The starting design was a 74-residue minibinder modelled against a NifU family protein from a Nitrososphaeria archaeon, with its first strand alongside a target loop and its third helix against the neighbouring helical surface.

Target sequence: MNPISLRTGMRLEEAVEKAIEEYNKYRGAVAEAKLLSINGDEVLLEISGTLCHTCGFVDYLEDFVYEMERVTSDYVASLKNYEQVGDNKFTVKYEVKKVKF

Starting binder sequence: PREFIIAQYEFEQIYNSDPEFRRIIDRVPPGRKRWEEKERNGKYALVVEVSPRDHERLMRLWREFRRRLREARQ

Modelled complex:
Amino acid sequence: MNPISLRTGMRLEEAVEKAIEEYNKYRGAVAEAKLLSINGDEVLLEISGTLCHTCGFVDYLEDFVYEMERVTSDYVASLKNYEQVGDNKFTVKYEVKKVKF
Amino acid sequence: PREFIIAQYEFEQIYNSDPEFRRIIDRVPPGRKRWEEKERNGKYALVVEVSPRDHERLMRLWREFRRRLREARQ
């Protein structure tokens, strides 16, 4: 089986990891994201920090969607739901769809 | 009245760069604004009691700041 990863578009896992890296680079003082799981078209993140105590916390959750858009043209993410699971922690579910023409 | 809540890091950037944001914050009496440290970790948020109208204005200014920050990263 020949590895061809260099000639194909970005894999979902790579895109998600890059988006998380960009997310944390610019928001780490307020919000930090960690990958919990990728299951088919479902991406589950843990997002933690002082965002949980701001009026704009949903906007921080949507920021992952923005970073996905910046790092790849192959996938589009959307915020599905979120649950505050601790004083400073959300579990956040995103749906990711492969872009088609 | 509504509570507007903003992380200290963001507050400092907007307050120092947006005169409208600064004017709204500055006219709030001392008894209606406070710093809160939620995790005893040195990270603070400002909590301000404002009218629903001023709350909406502060939210718009905060979102505009974030939009400009995104544009500067491109």

Binder Ile5 lay against target Thr54 and Cys55, pairing with the Cys55 backbone, and binder Glu10 hydrogen-bonded to target Tyr60. The binder's third helix contributed Met59, Trp62 and a row of arginines, several salt-bridged to target Asp59 or Asp63. All structures and mutational effects described here were computational predictions, not measurements.

The I6S mutant's affinity was estimated to be lower than that of the starting design. Binder Ile6, in the first strand, only grazed target Thr54, yet the serine mutant could not be placed reliably. Isoleucine favours strands and may have supported the binder's fold.

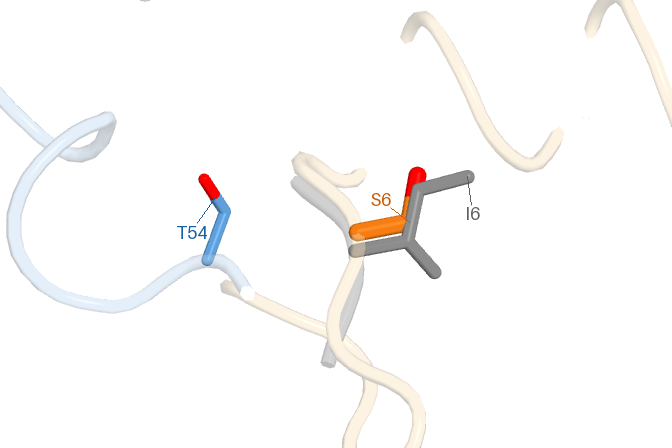
I6S near target Thr54, overlaid on the earlier pose, with the old side chain gray, the new one orange and the target blue. Here and below, any dashes link polar atoms that lie close in one sampled model; the discussion ignores those that don't recur across predictions.

A7L was predicted to be inconsequential and was not kept. Leucine turned binder Ala7's marginal contacts with target Val30, Thr50 and Thr54 into closer packing, and binder Glu39 gained a hydrogen bond to the target Thr50 backbone. The added contacts brought no evident advantage.

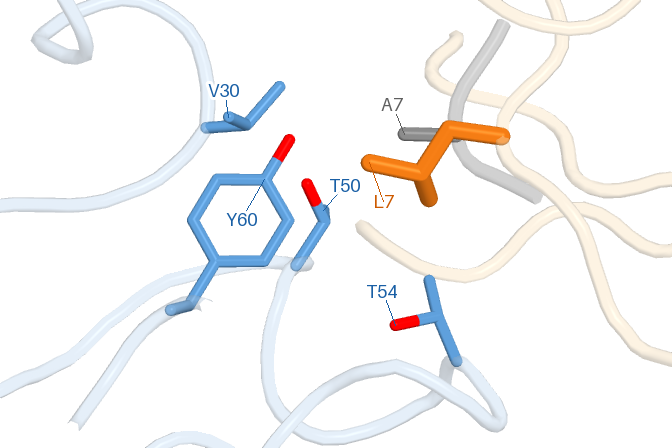
A7L with target Val30, Thr50, Thr54 and Tyr60.

Carrying E10I, the binder was expected to bind far worse than the starting design. Glu10, in its first helix, had both rested against and hydrogen-bonded to target Tyr60. Isoleucine cannot accept a bond from the tyrosine hydroxyl, which may explain why no dependable binding mode emerged.

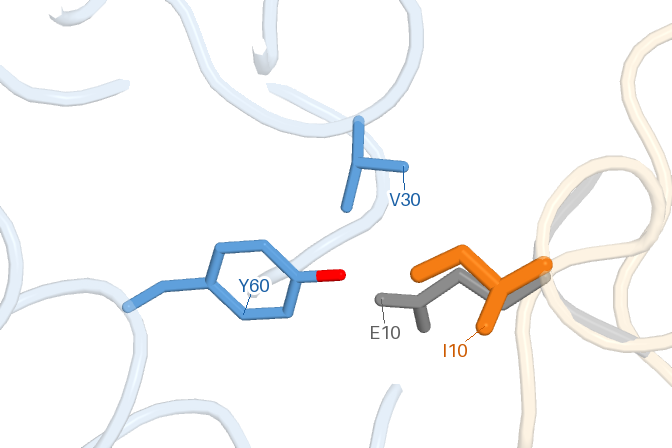
E10I overlaid on the earlier pose, with target Val30 and Tyr60.

With H55S, predicted binding went up. Binder His55, in the third helix, had brushed target Cys55, whereas serine made no persistent target contact. Elsewhere, binder Glu39 settled against target Thr50, but the contacts did not clearly explain the gain. This mutant became the current lead.

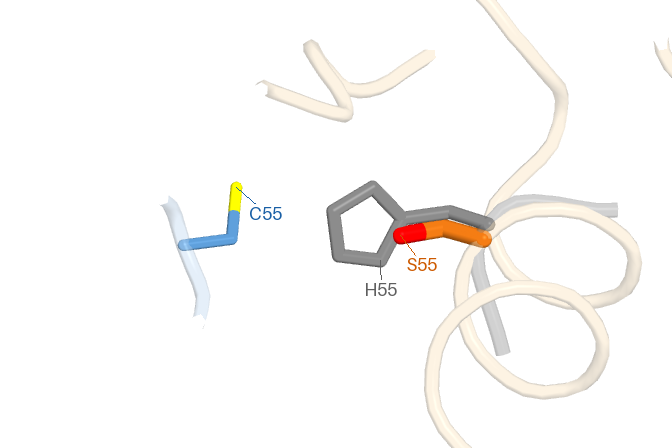
H55S with target Cys55.

The Y9E/K38L/R40S/A45F mutant's estimated affinity was higher than that of the current lead. In the binder's second strand, Lys38 had lain against target His53; leucine instead packed against target Gly49, Thr50 and Asn88. In the third strand, Phe45 reached target Thr50 and His53, where alanine had made no lasting contact. Binder Glu9 only skimmed target Ala29 and Val30, loosening tyrosine's contact with Ala29, and binder position 40 remained unengaged. Better nonpolar coverage around target Thr50 was a plausible cause, although this comparison alone could not apportion credit. All four mutations were carried forward.

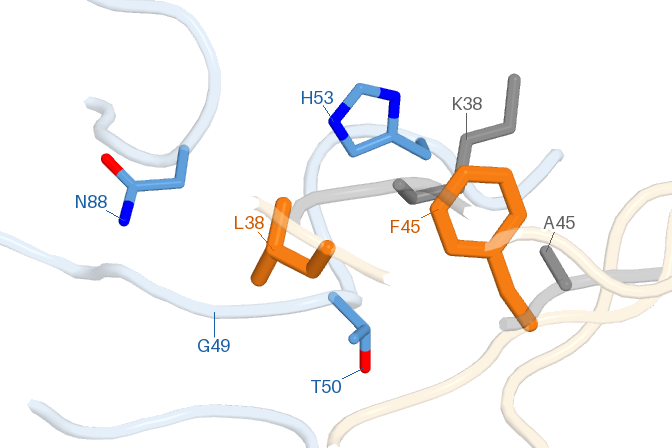
K38L and A45F with target Gly49, Thr50, His53 and Asn88.

The computed verdict on I6A was strongly detrimental. As with serine, no convincing complex was obtained, despite binder Ile6's slight contact with target Thr54. Both results suggested that the strand needed a bulkier side chain here for its own support.

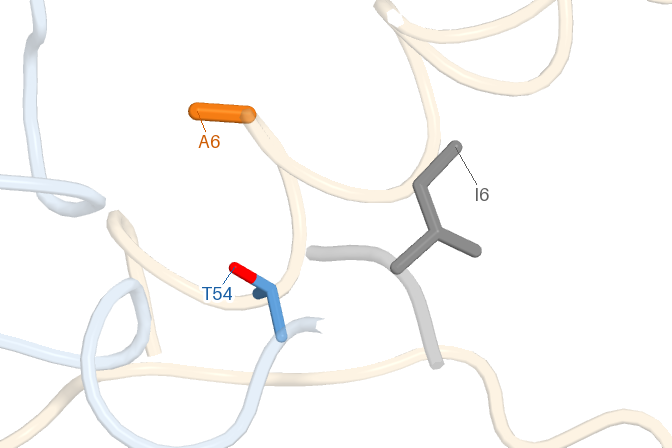
I6A overlaid on the earlier pose, with target Thr54.

Bearing Y44L, the binder was predicted to bind much more weakly than the current lead. Its third-strand Tyr44 had scarcely reached target Thr50, and leucine lost even that. Binder Leu38 and Glu39 gained contacts with target His53, while binder Ile5, Ala7 and Leu38 lost their packing against target His53, Val30 and Gly49, respectively. The tyrosine may therefore have helped position the strands.

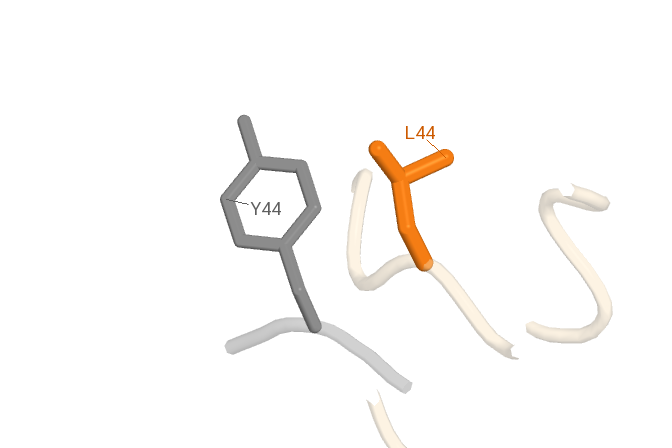
Y44L, with no target residue near enough to show.

Modelled binding fell sharply with W62L. Binder Trp62, in the third helix, had covered target Gly56, Asp59 and Tyr60, and the mutant had no well-defined placement. Leucine was probably too small to replace the broad indole ring on this surface.

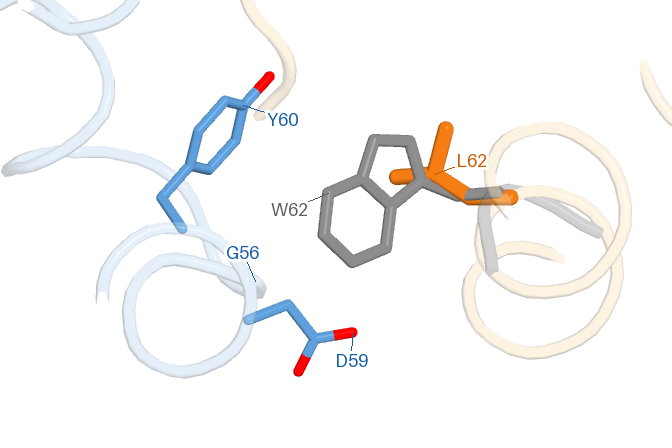
W62L overlaid on the earlier pose, with target Gly56, Asp59 and Tyr60.

The affinity of R63I was estimated to lie far below that of the current lead. Binder Arg63 had formed a salt bridge with target Asp59, which isoleucine cannot do. Loss of that charge pairing was a likely reason why the mutant's docking became uncertain.

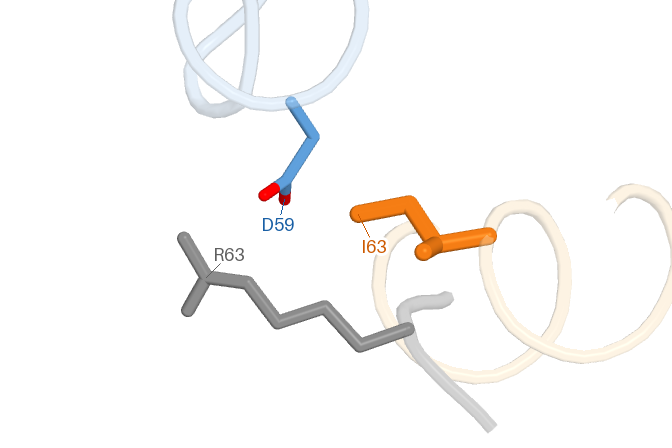
R63I with target Asp59.

A7W/E39L/Y44E/F45N was predicted to be highly detrimental. In the current lead, binder Ala7 packed against target Val30, binder Glu39 hydrogen-bonded to target Asn88, binder Tyr44 grazed target Thr50, and binder Phe45 covered target Thr50 and His53. The mutant gave no trustworthy arrangement. Crowding by tryptophan or loss of the two aromatic rings could have contributed, but no single mutation could be blamed.

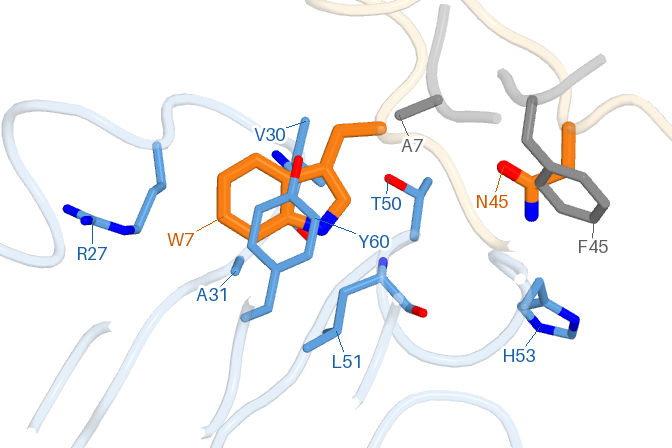
A7W and F45N overlaid on the earlier pose, with target residues including Val30, Thr50, His53 and Tyr60.

With R66V in place, the binder was expected to bind far worse than the current lead. Binder Arg66 had hydrogen-bonded to the backbone of target Asp59 and formed a salt bridge with target Asp63. Valine, short, uncharged and poorly suited to helices, could supply neither interaction, perhaps explaining the lack of a reliable pose.

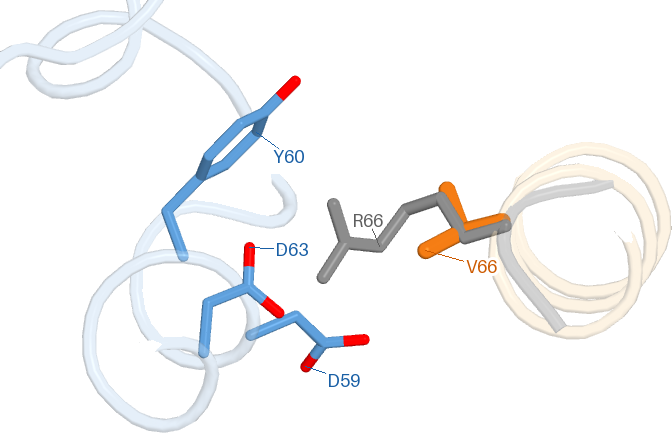
R66V overlaid on the earlier pose, with target Asp59, Tyr60 and Asp63.

Predicted binding dropped steeply with L38K. The restored binder lysine returned to target His53, abandoning leucine's contacts with target Gly49, Thr50 and Asn88. Binder Glu39 and Lys43 gained contacts, but binder Ile5, Ala7 and Arg66 lost some of theirs. This reversion isolated Leu38 as important to the current lead, probably through its nonpolar fit against that patch.

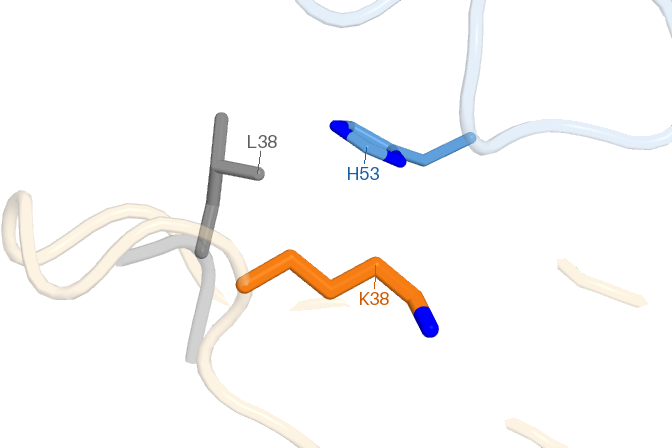
L38K with target His53, the earlier binder overlaid on the new pose.

A7L, now made in the current lead, gave a much lower estimated affinity. Leucine retained binder Ala7's contact with target Val30 and added target Thr54, but binder Ile5, Glu10 and Leu38 lost packing against target His53, Tyr60 and Gly49, respectively. The same mutation had been neutral in the starting design, suggesting that the remodelled interface no longer had room for it.

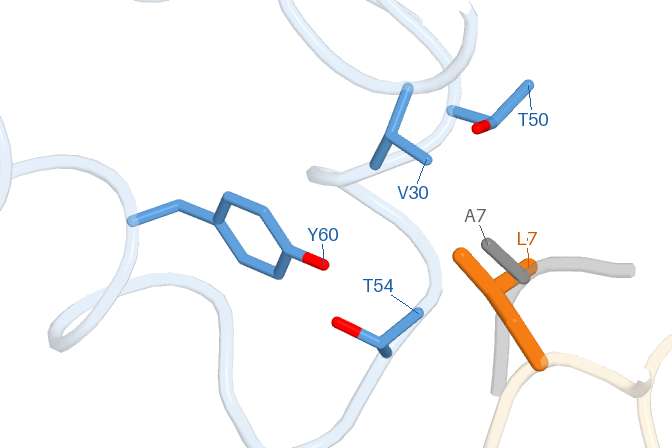
A7L with target Val30, Thr50, Thr54 and Tyr60.

The computed verdict on E37K was beneficial. Neither residue at this second-strand position made steady contact with the target. Nearby, binder Ser40 gained a hydrogen bond to target Asn88, while binder Glu39 ceased packing against it. The charge reversal may have adjusted the adjoining loop or suited the acidic target, though neither explanation was established. E37K was kept in the current lead.

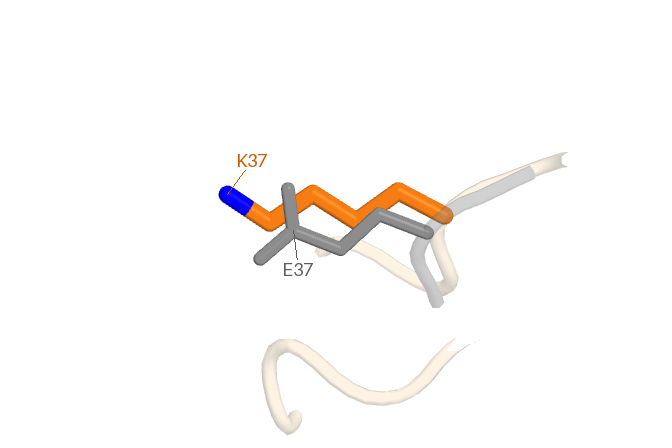
E37K, with no target residue near enough to show.

Carrying S40K, the binder was predicted to bind about as well as the current lead. Its loop residue exchanged a hydrogen bond to target Asn88 for packing against the same residue, apparently an even trade. Ser40 was retained.

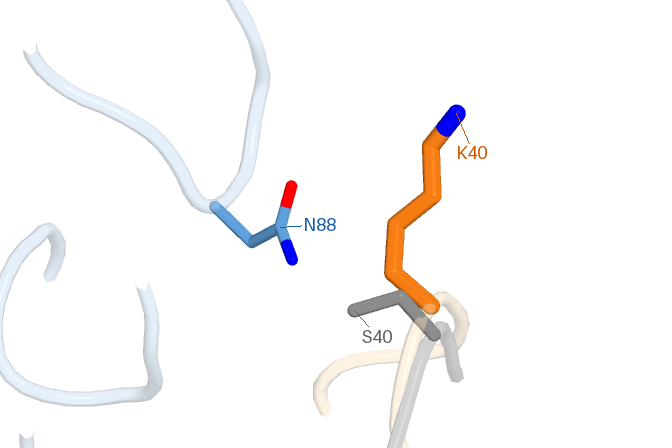
S40K with target Asn88.

With R66K, modelled binding went down greatly. Lysine kept the charge but turned to target Tyr60, giving up binder Arg66's bonds to target Asp63 and the Asp59 backbone. Binder Arg70 picked up a salt bridge to target Asp63, while binder Leu38 lost target Asn88. Together with R66V, this suggested a need for arginine's reach and multiple hydrogen-bond donors as well as its charge.

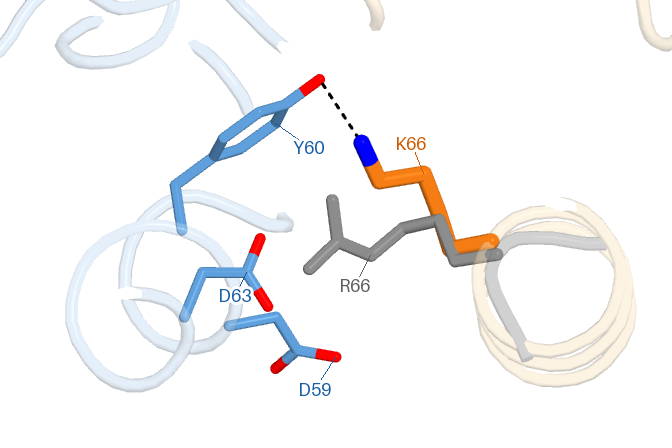
R66K with target Asp59, Tyr60 and Asp63.

The best design overall was Y9E/E37K/K38L/R40S/A45F/H55S. It had a confidently modelled interface and was predicted to bind far better than the starting design.

Final binder sequence: PREFIIAQEEFEQIYNSDPEFRRIIDRVPPGRKRWEKLESNGKYFLVVEVSPRDSERLMRLWREFRRRLREARQ

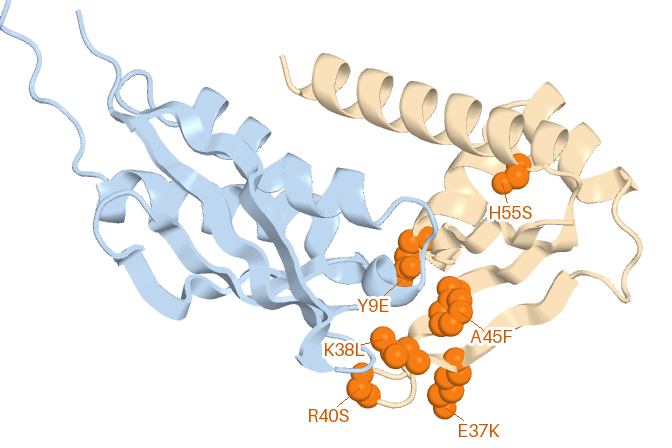
The final complex, with the target pale blue, the binder pale orange and side chains that differ from the start as orange spheres.

Taken together, the predictions favoured a binder that engaged two adjoining surfaces. On the target's helical surface, they called for a broad aromatic at binder position 62 over target Gly56, Asp59 and Tyr60, arginines at binder positions 63 and 66 for target Asp59 and Asp63, and a hydrogen-bond acceptor such as binder Glu10 for target Tyr60. Around the target's loops, the favoured design paired binder Ile5 with the target Cys55 backbone and set nonpolar binder Leu38 against target Gly49, Thr50 and Asn88. Binder Phe45 covered target His53, although its contribution was never isolated.

Within the binder, the predictions also preferred Ile6, Lys37, Tyr44 and Ser55 despite little or no direct contact, and accepted serine or lysine at position 40. They argued against shrinking Ile6, Tyr44 or Trp62, making Glu10, Arg63 or Arg66 nonpolar, placing lysine at position 38 or 66, and enlarging Ala7 once it sat snugly against target Val30.